Student: The target is UPF0102 protein DRI71_00315 from Bacteroidota, with residues counted straight along the chain: MINRKRIGDRGEDNAVNFLLANGYEVLQRNFRFGRGEVDIIAQKSEILVFIEVKTRKNTNYGYPETFLSEPQQERIHLAAEEYVIQNKWQGNIRFDIISILWDADTSNFEHFEDAF
The starting binder is a nanobody, counted the same way: QVQLVESGGGLVQAGGSLRLSCAASGFTSSNYIAHWYRQAPGKEREWVAAITSRGARTHYADSVKGRFTISRDNAKNTVYLQMNSLKPEDTAVYYCNVIAPTGGSSYLSYWGQGTQVTVSS

The two are predicted to dock like this:
Amino acid sequence: MINRKRIGDRGEDNAVNFLLANGYEVLQRNFRFGRGEVDIIAQKSEILVFIEVKTRKNTNYGYPETFLSEPQQERIHLAAEEYVIQNKWQGNIRFDIISILWDADTSNFEHFEDAF
Amino acid sequence: QVQLVESGGGLVQAGGSLRLSCAASGFTSSNYIAHWYRQAPGKEREWVAAITSRGARTHYADSVKGRFTISRDNAKNTVYLQMNSLKPEDTAVYYCNVIAPTGGSSYLSYWGQGTQVTVSS
């Protein structure tokens, strides 16, 4: 069986696989609180990382934080706060973007640490 | 320069009350999550309570629920721990911890020096 799920429908799954390959532990996906949501919550070493996944079909230029409005950033930050206090996290935290560019039959991953 | 200074500790009889303060200075905003931790002699540091940056959500360790209340006054950049019905097992050094933005997109964890709470029987 080649595929039980289409690769194009699973940008977040691909981001999870990328993170695992780069030494992250994935703690939770699709965490929601109030109006906020976080696509992936992961940990590497002593840093808790809140990750937004962006899937693009066209080449883009510039930094991916330009794809998150300030209200969306705020909503993600507020949801992250709830996660932190629910889980008693006492260390550093970071907000990242993983950009996945789907071009023809390939995908390119860019991981922007401290993006927003 | 960022600093956290705890105060309000002391000696109190069992059943008594104390209010701890954690004064935060050098932060550019009140957008920080705050925790209280405590460490008794010979024990590992133990989480006590947490509060979100806006104060909308609070969480407590089971051992202190109903007795302790965490709060904050963002105009004063101060976090409080009201401790009621104190027991000898609450004896510990109490630490304030905040996770605060550093002017970029990263949040860093900061700790105060601690304040001693001693509950006598």
Everything we say about effects comes from computer-predicted structures judged at the binding interface, not from measurements. I need a binder at least as good as the parent sequence. Does the Ser109Tyr variant clear that bar?

Tutor: No, it is predicted to fall short, so the parent sequence stays. Ser109 sits in CDR3. Its side chain hydrogen-bonds to the backbone of the target's Gln90 and rests against Gly91, while its own backbone hydrogen-bonds to Asn92. With Tyr109 the model finds no dependable placement, so there are no new contacts to read. Tyrosine is far bulkier than serine, and perhaps this close-fitting spot has no room for it.

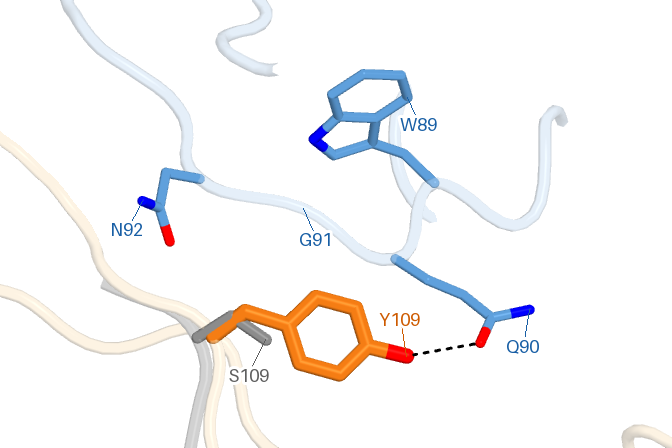
Close-up of Ser109Tyr, with the old side chain in gray, the new one in orange and target residues Trp89, Gln90, Gly91 and Asn92 in blue. Throughout, dashed lines are the polar contacts of just the one model drawn; the text counts only contacts that most of the models share.

Student: The next round combines Ile33Arg in CDR1, Thr52Leu and Ser53Arg in CDR2, and Ser109His in CDR3. Does that set reduce how well the binder holds onto the target?

Tutor: Yes, the predicted hold is greatly reduced, and the parent sequence is unchanged. Before the change, Ile33 packs against the target's Glu81 and Val84, Thr52 packs on Ile85, and Ser53 hydrogen-bonds to Glu81 through both side chain and backbone. Ser109 makes the Gln90, Gly91 and Asn92 contacts we just met. The variant has no trustworthy pose. Four substitutions at contact positions may simply disturb too much at once, and nothing here tells us which one matters most.

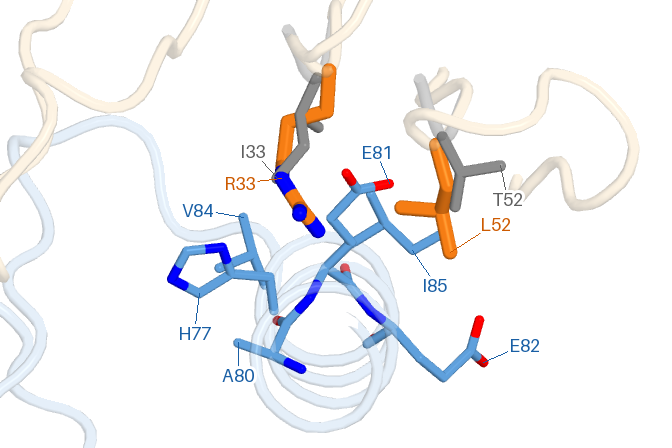
Close-up of Ile33Arg and Thr52Leu, laid onto the earlier design's pose, near target residues His77, Ala80, Glu81, Glu82, Val84 and Ile85.

Student: In which direction does Ser105Thr, in CDR3, push binding?

Tutor: Nowhere, by prediction; it stays about level, and the parent sequence is kept. Ser105 packs against Asp114 and Phe116 in the target's C-terminal tail. Thr105 still packs on Phe116 and now hydrogen-bonds to Asp114, through both that residue's side chain and its backbone. Threonine keeps serine's hydroxyl and adds only a methyl group, which fits a small effect, though the extra hydrogen bonds bring no visible gain.

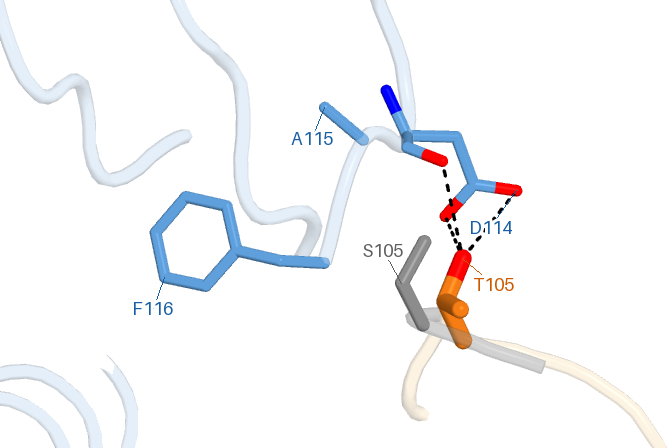
Close-up of Ser105Thr beside target residues Asp114, Ala115 and Phe116.

Student: Does Ile99Leu, also in CDR3, give this binder better affinity for the target than the parent sequence has?

Tutor: No, the predicted affinity is about equal, so the parent sequence remains. Ile99 packs on the target's Trp89, Gln90 and Ile93. Leu99 keeps Ile93, gives up the other two and reaches Val84 instead. Elsewhere, Ile33 gains packing on Ile85, while Tyr37 loses a hydrogen bond to Gln90 and Arg57 loses packing on Glu82. Isoleucine and leucine are equally greasy and alike in size, so one can plausibly stand in for the other.

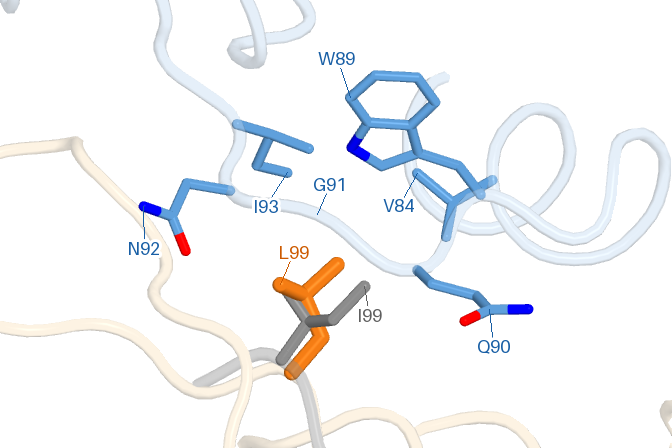
Close-up of Ile99Leu among target residues Val84, Trp89, Gln90, Gly91, Asn92 and Ile93.

Student: Should Ser53Gly, in CDR2, go into the affinity-maturation round?

Tutor: Yes; it is predicted to boost binding, and it becomes part of the new parent sequence. Ser53 hydrogen-bonds to the target's Glu81 with both side chain and backbone. Gly53 has no side chain to offer, but the backbone bond survives. The neighbouring Arg54 now packs on His77 and Glu81 and adds its own backbone hydrogen bond to Glu81. A likely reading is that the smaller residue lets Arg54 settle in better, which more than repays the lost bond.

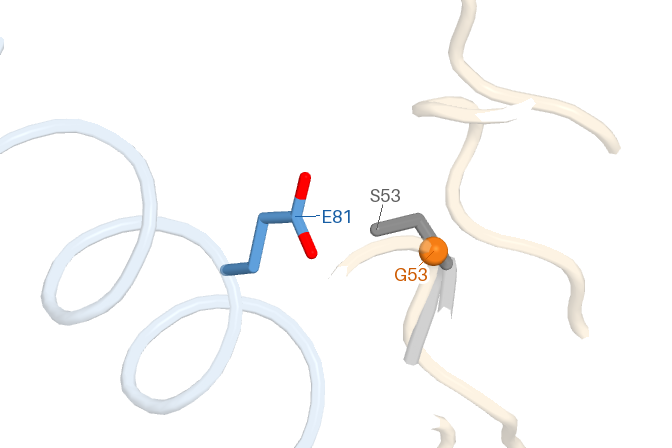
Close-up of Ser53Gly at the target's Glu81.

Student: Now four together on that new parent: Gly55Leu in CDR2, with Ser105Ala, Ser106Thr and Leu108Asn in CDR3. Does this variant at least equal the parent sequence?

Tutor: Yes, and it is predicted to surpass it, so all four are carried forward. Gly55 had no steady contact with the target; Leu55 packs on Leu78, one greasy side chain against another. Ala105 loses its side-chain hydrogen bonds to the tail but keeps a backbone one to Asp114, along with packing on Asp114 and Phe116. Thr106 retains the side-chain and backbone hydrogen bonds to Asp114 that Ser106 made. At 108, packing on Asn92 gives way to a hydrogen bond with it. Arg54 also gains packing on Glu74. The new Leu55 contact may help, but the round can't divide the credit.

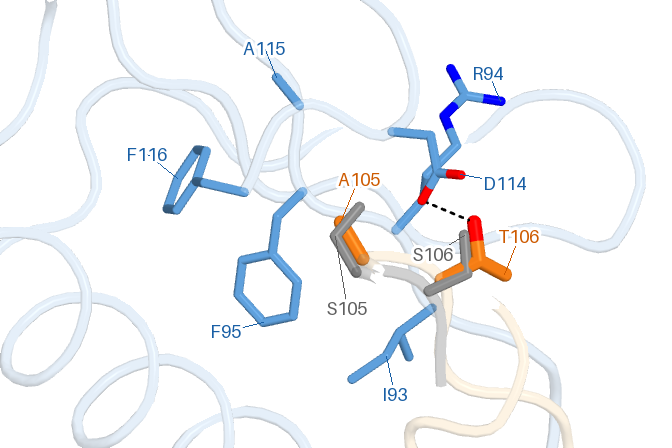
Close-up of Ser105Ala and Ser106Thr against target residues Ile93, Arg94, Phe95, Asp114, Ala115 and Phe116.

Student: Next come Asn31Arg in CDR1, Ala50Val in CDR2, and Gly103Gln and Ser109Asn in CDR3. Does this combination weaken the binder's hold?

Tutor: Yes, the modelled hold drops sharply, and the parent sequence stands. Asn31 and Gly103 make only marginal contact, with the target's Glu81 and Asp114 respectively. Ala50 packs on Ile85, and Ser109 still has its bonds to Gln90 and Asn92. The variant's pose is too uncertain to show what replaces them. All four new side chains are larger than the old ones, so crowding is possible, but the culprit can't be singled out.

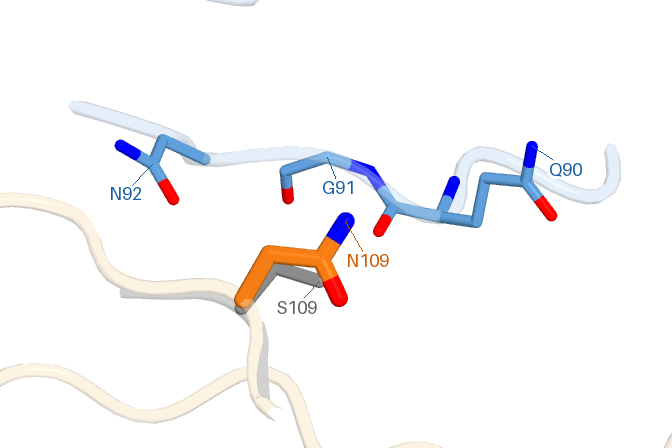
Close-up of Ser109Asn, laid onto the earlier design's pose, near target residues Gln90, Gly91 and Asn92.

Student: Which way does Thr106Ser move binding?

Tutor: Neither way, according to the prediction; it comes out about the same, and Thr106 stays in the parent sequence. Ser106 keeps both hydrogen bonds to the target's Asp114, one from the side chain and one from the backbone. That makes sense, since both residues carry a hydroxyl. Around it, Tyr107 loses its hydrogen bond and packing with His77, Asn108 loses its hydrogen bond to Asn92, and Asn97 gains packing on Gln90. Why those losses cost so little isn't clear from the contacts.

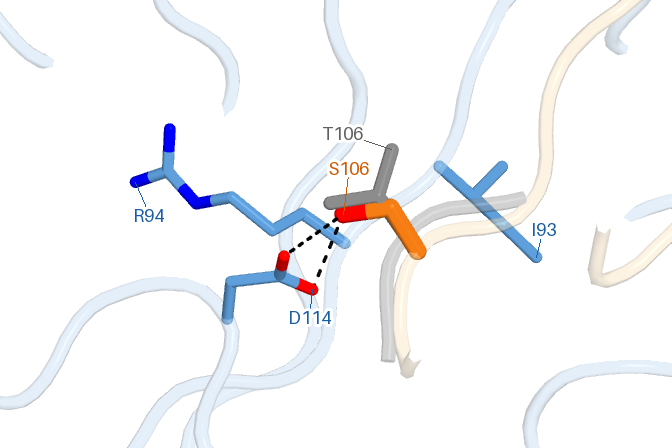
Close-up of Thr106Ser with target residues Ile93, Arg94 and Asp114.

Student: Does Thr52Ile, in CDR2, give better affinity than the parent sequence?

Tutor: No, the predicted affinity is far poorer, so Thr52 is retained. It packs on the target's Glu81 and Ile85. The model can't place Ile52 reliably, so its contacts are unknown. Isoleucine is larger than threonine and lacks the hydroxyl; either difference might sit badly beside the charged Glu81.

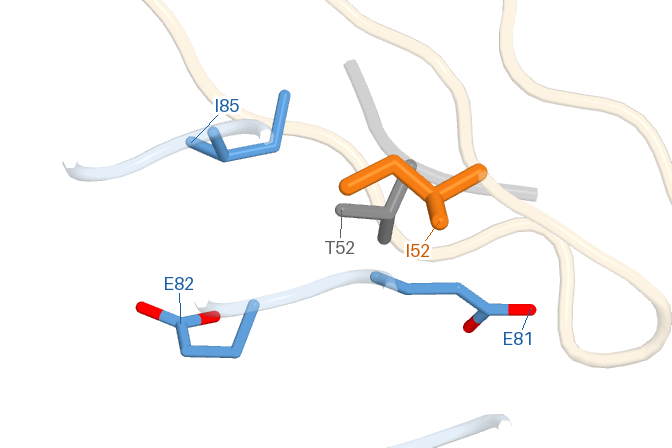
Close-up of Thr52Ile near target residues Glu81, Glu82 and Ile85.

Student: Is Arg54Asp, in CDR2, one to take into the affinity-maturation round?

Tutor: No; it is predicted to undermine binding badly, and the parent sequence is kept. Arg54 forms salt bridges with the target's Glu74 and Glu81, hydrogen-bonds to His77, packs on all three and on Leu78, and adds a backbone hydrogen bond to Glu81. Asp54 yields no reliable pose. The probable reason is charge: a negative side chain would face two negative glutamates, turning attraction into repulsion.

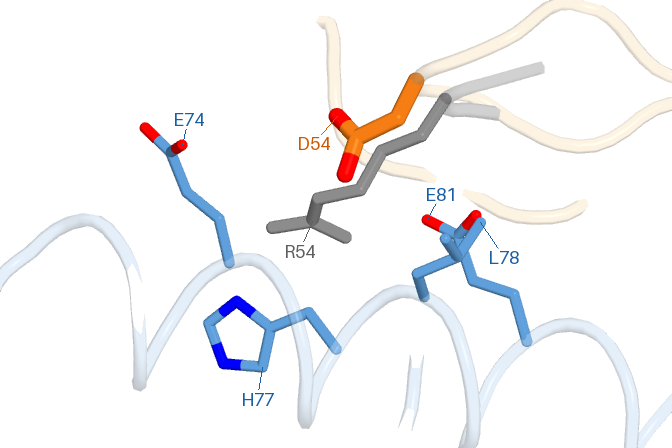
Close-up of Arg54Asp facing target residues Glu74, His77, Leu78 and Glu81.

Student: Back in CDR3, does Ala105Gly do at least as well as the parent sequence?

Tutor: Yes, it is predicted to do better, and Gly105 enters the parent sequence. Ala105 has a backbone hydrogen bond to the target's Asp114 and packs on Asp114 and Phe116. Gly105 gives up that packing but keeps the bond, and gains a backbone-to-backbone hydrogen bond with Phe95. Asn108 loses its hydrogen bond to Asn92. Glycine's small size and flexibility may let the loop's backbone pair more readily with the target.

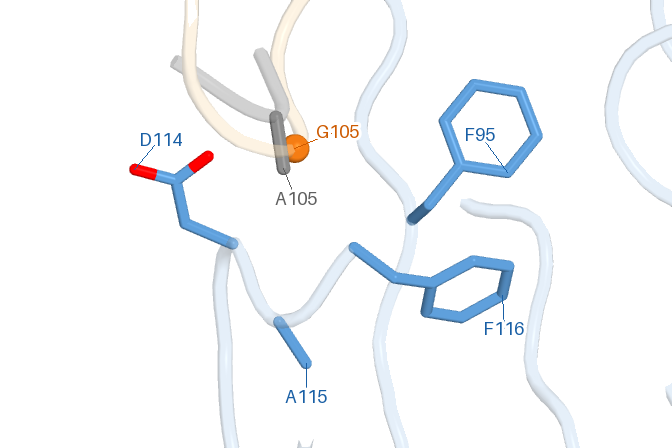
Close-up of Ala105Gly beside target residues Phe95, Asp114, Ala115 and Phe116.

Student: Then Asn31Asp in CDR1 joins Gly105Ser, Thr106Ser and Ser109Pro in CDR3. Does the binder lose its grip with these?

Tutor: Yes, it is expected to lose much of it, so none is adopted. The substitutions touch Gly105's backbone bonds to Phe95 and Asp114, Thr106's two bonds to Asp114, and Ser109's contacts with Gln90, Gly91 and Asn92. Asn31 only grazes Glu81. No dependable pose emerges. Proline's rigid ring could disturb the loop at 109, and Asp31 brings a negative charge near Glu81, but the round doesn't separate these effects. Thr106Ser was neutral alone in an earlier parent, so it is a less likely cause.

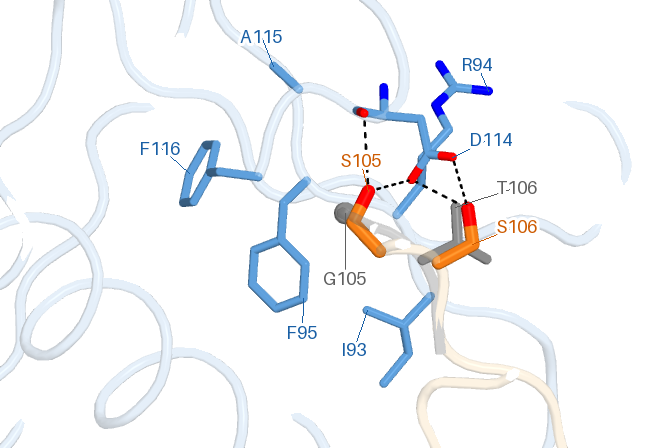
Close-up of Gly105Ser and Thr106Ser near target residues Ile93, Arg94, Phe95, Asp114, Ala115 and Phe116.

Student: What about Thr52Ser: does it push binding up or down?

Tutor: Neither; the prediction holds about steady, and the parent sequence keeps Thr52. Ser52 still packs on the target's Ile85 but no longer on Glu81. Serine is small and has a hydroxyl, like threonine, which may be why it is tolerated where isoleucine was not.

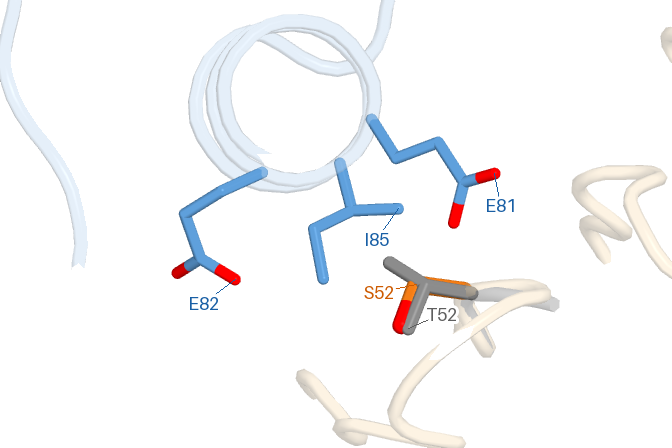
Close-up of Thr52Ser with target residues Glu81, Glu82 and Ile85.

Student: Does Arg54Leu improve affinity over the parent sequence?

Tutor: No, its predicted affinity is much poorer, and Arg54 stays. This time the pose is readable. Leu54 still packs on the target's His77, Leu78 and Glu81 and keeps the backbone hydrogen bond to Glu81, but the salt bridges to Glu74 and Glu81 are gone. His35 also loses its packing on Lys88 and its hydrogen bond to the backbone of Trp89. Ile33 and Asn108 pick up contacts with Ile85 and Asn92, without rescuing the design. The lost positive charge is the likeliest reason.

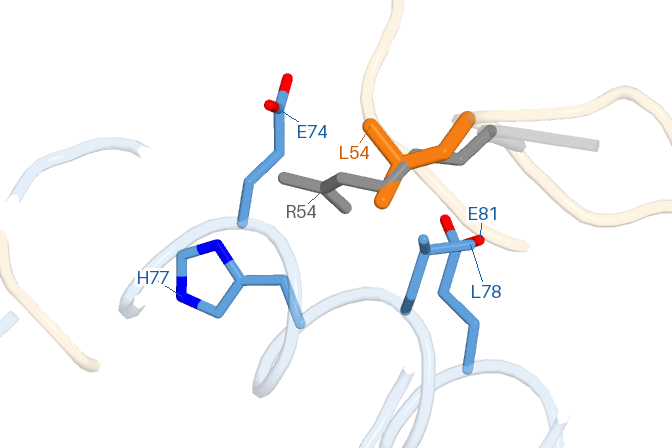
Close-up of Arg54Leu among target residues Glu74, His77, Leu78 and Glu81.

Student: And Arg54Tyr, is that worth including in the affinity-maturation round?

Tutor: No; it too is predicted to undermine binding severely, so the parent sequence is unchanged. Tyr54 packs on the target's Leu78, keeps the backbone bond to Glu81 and finds a new hydrogen bond to the target's Arg35. Both salt bridges disappear, as do the same His35 contacts and Thr52's packing on Ile85. Tyrosine is large and can hydrogen-bond, but it has no positive charge to answer the glutamates.

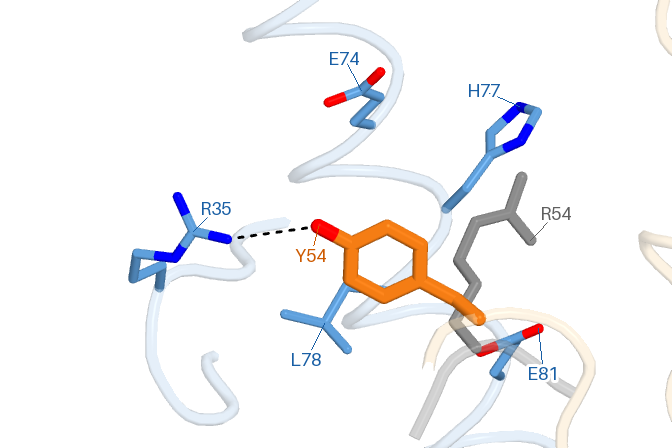
Close-up of Arg54Tyr with target residues Arg35, Glu74, His77, Leu78 and Glu81.

Student: This round changes Thr52Ala and Arg57Trp in CDR2, plus Ile99Gly and Ser109Gly in CDR3. Does it match the parent sequence or better?

Tutor: No, it is predicted to fall far short, and the parent sequence stands. Arg57 packs on the target's Phe33 and Glu82 and forms a salt bridge with Glu82, which tryptophan, being uncharged, can't replace. Gly99 has no side chain to pack on Trp89, Gln90 and Ile93 as Ile99 does. Thr52 and Ser109 lose their side chains' contributions too. The pose is unreliable, and the blame can't be apportioned.

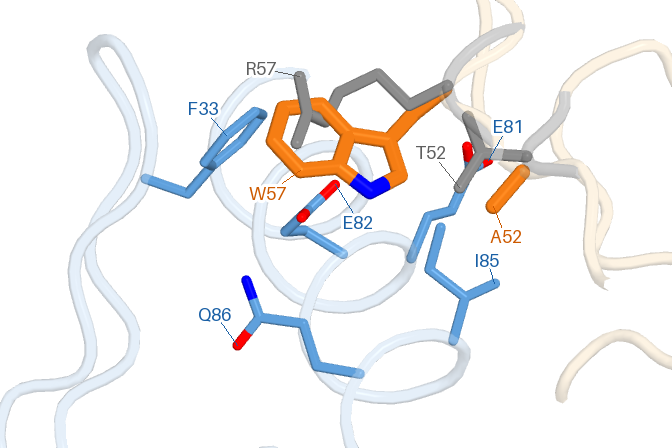
Close-up of Arg57Trp and Thr52Ala, laid onto the earlier design's pose, near target residues Phe33, Glu81, Glu82, Ile85 and Gln86.

Student: So which design ends up best, and what does this target want from a binder?

Tutor: The best is the parent sequence that now carries Ser53Gly, Gly55Leu, Ser105Gly, Ser106Thr and Leu108Asn, predicted to be far better than the start: QVQLVESGGGLVQAGGSLRLSCAASGFTSSNYIAHWYRQAPGKEREWVAAITGRLARTHYADSVKGRFTISRDNAKNTVYLQMNSLKPEDTAVYYCNVIAPTGGGTYNSYWGQGTQVTVSS

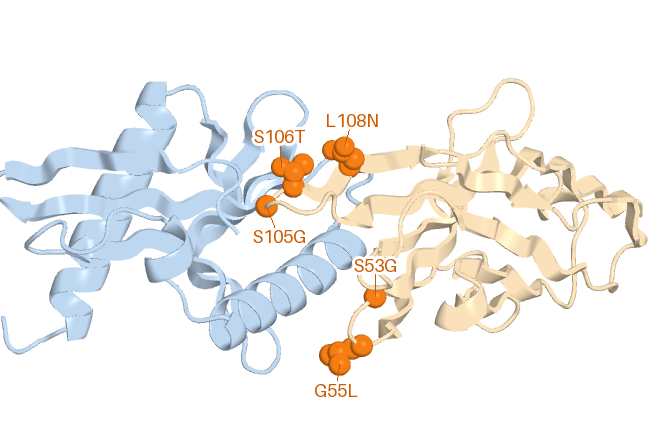
The whole final complex, with the target in pale blue, the binder in pale orange and the side chains that differ from the start as orange spheres.

The clearest lesson is position 54. The predictions favor arginine there, facing the target's Glu74 and Glu81; aspartate, leucine and tyrosine each fail badly on their own. Next to it, glycine at 53 beats serine. Leucine at 55 gives Leu78 a greasy partner, though it arrived in a group, so its own share is unknown.

At 52, keep something small with a hydroxyl: threonine and serine are about equal, while isoleucine is much worse. At 99, isoleucine or leucine serves the greasy patch around Ile93.

In CDR3, glycine at 105 is favored over alanine, with its backbone bonding to Phe95 and Asp114. Threonine or serine at 106 holds Asp114. Keep serine at 109: tyrosine is worse alone, and histidine, asparagine, proline and glycine appear only in groups that fail, so the case against those four is weaker.

Arg57, with its salt bridge to Glu82, and Ile33, packed on Glu81 and Val84, also look worth keeping, though neither was tested alone. Above all, avoid negative charge opposite the glutamates, bulk in the tight spots, and many simultaneous changes at working contacts.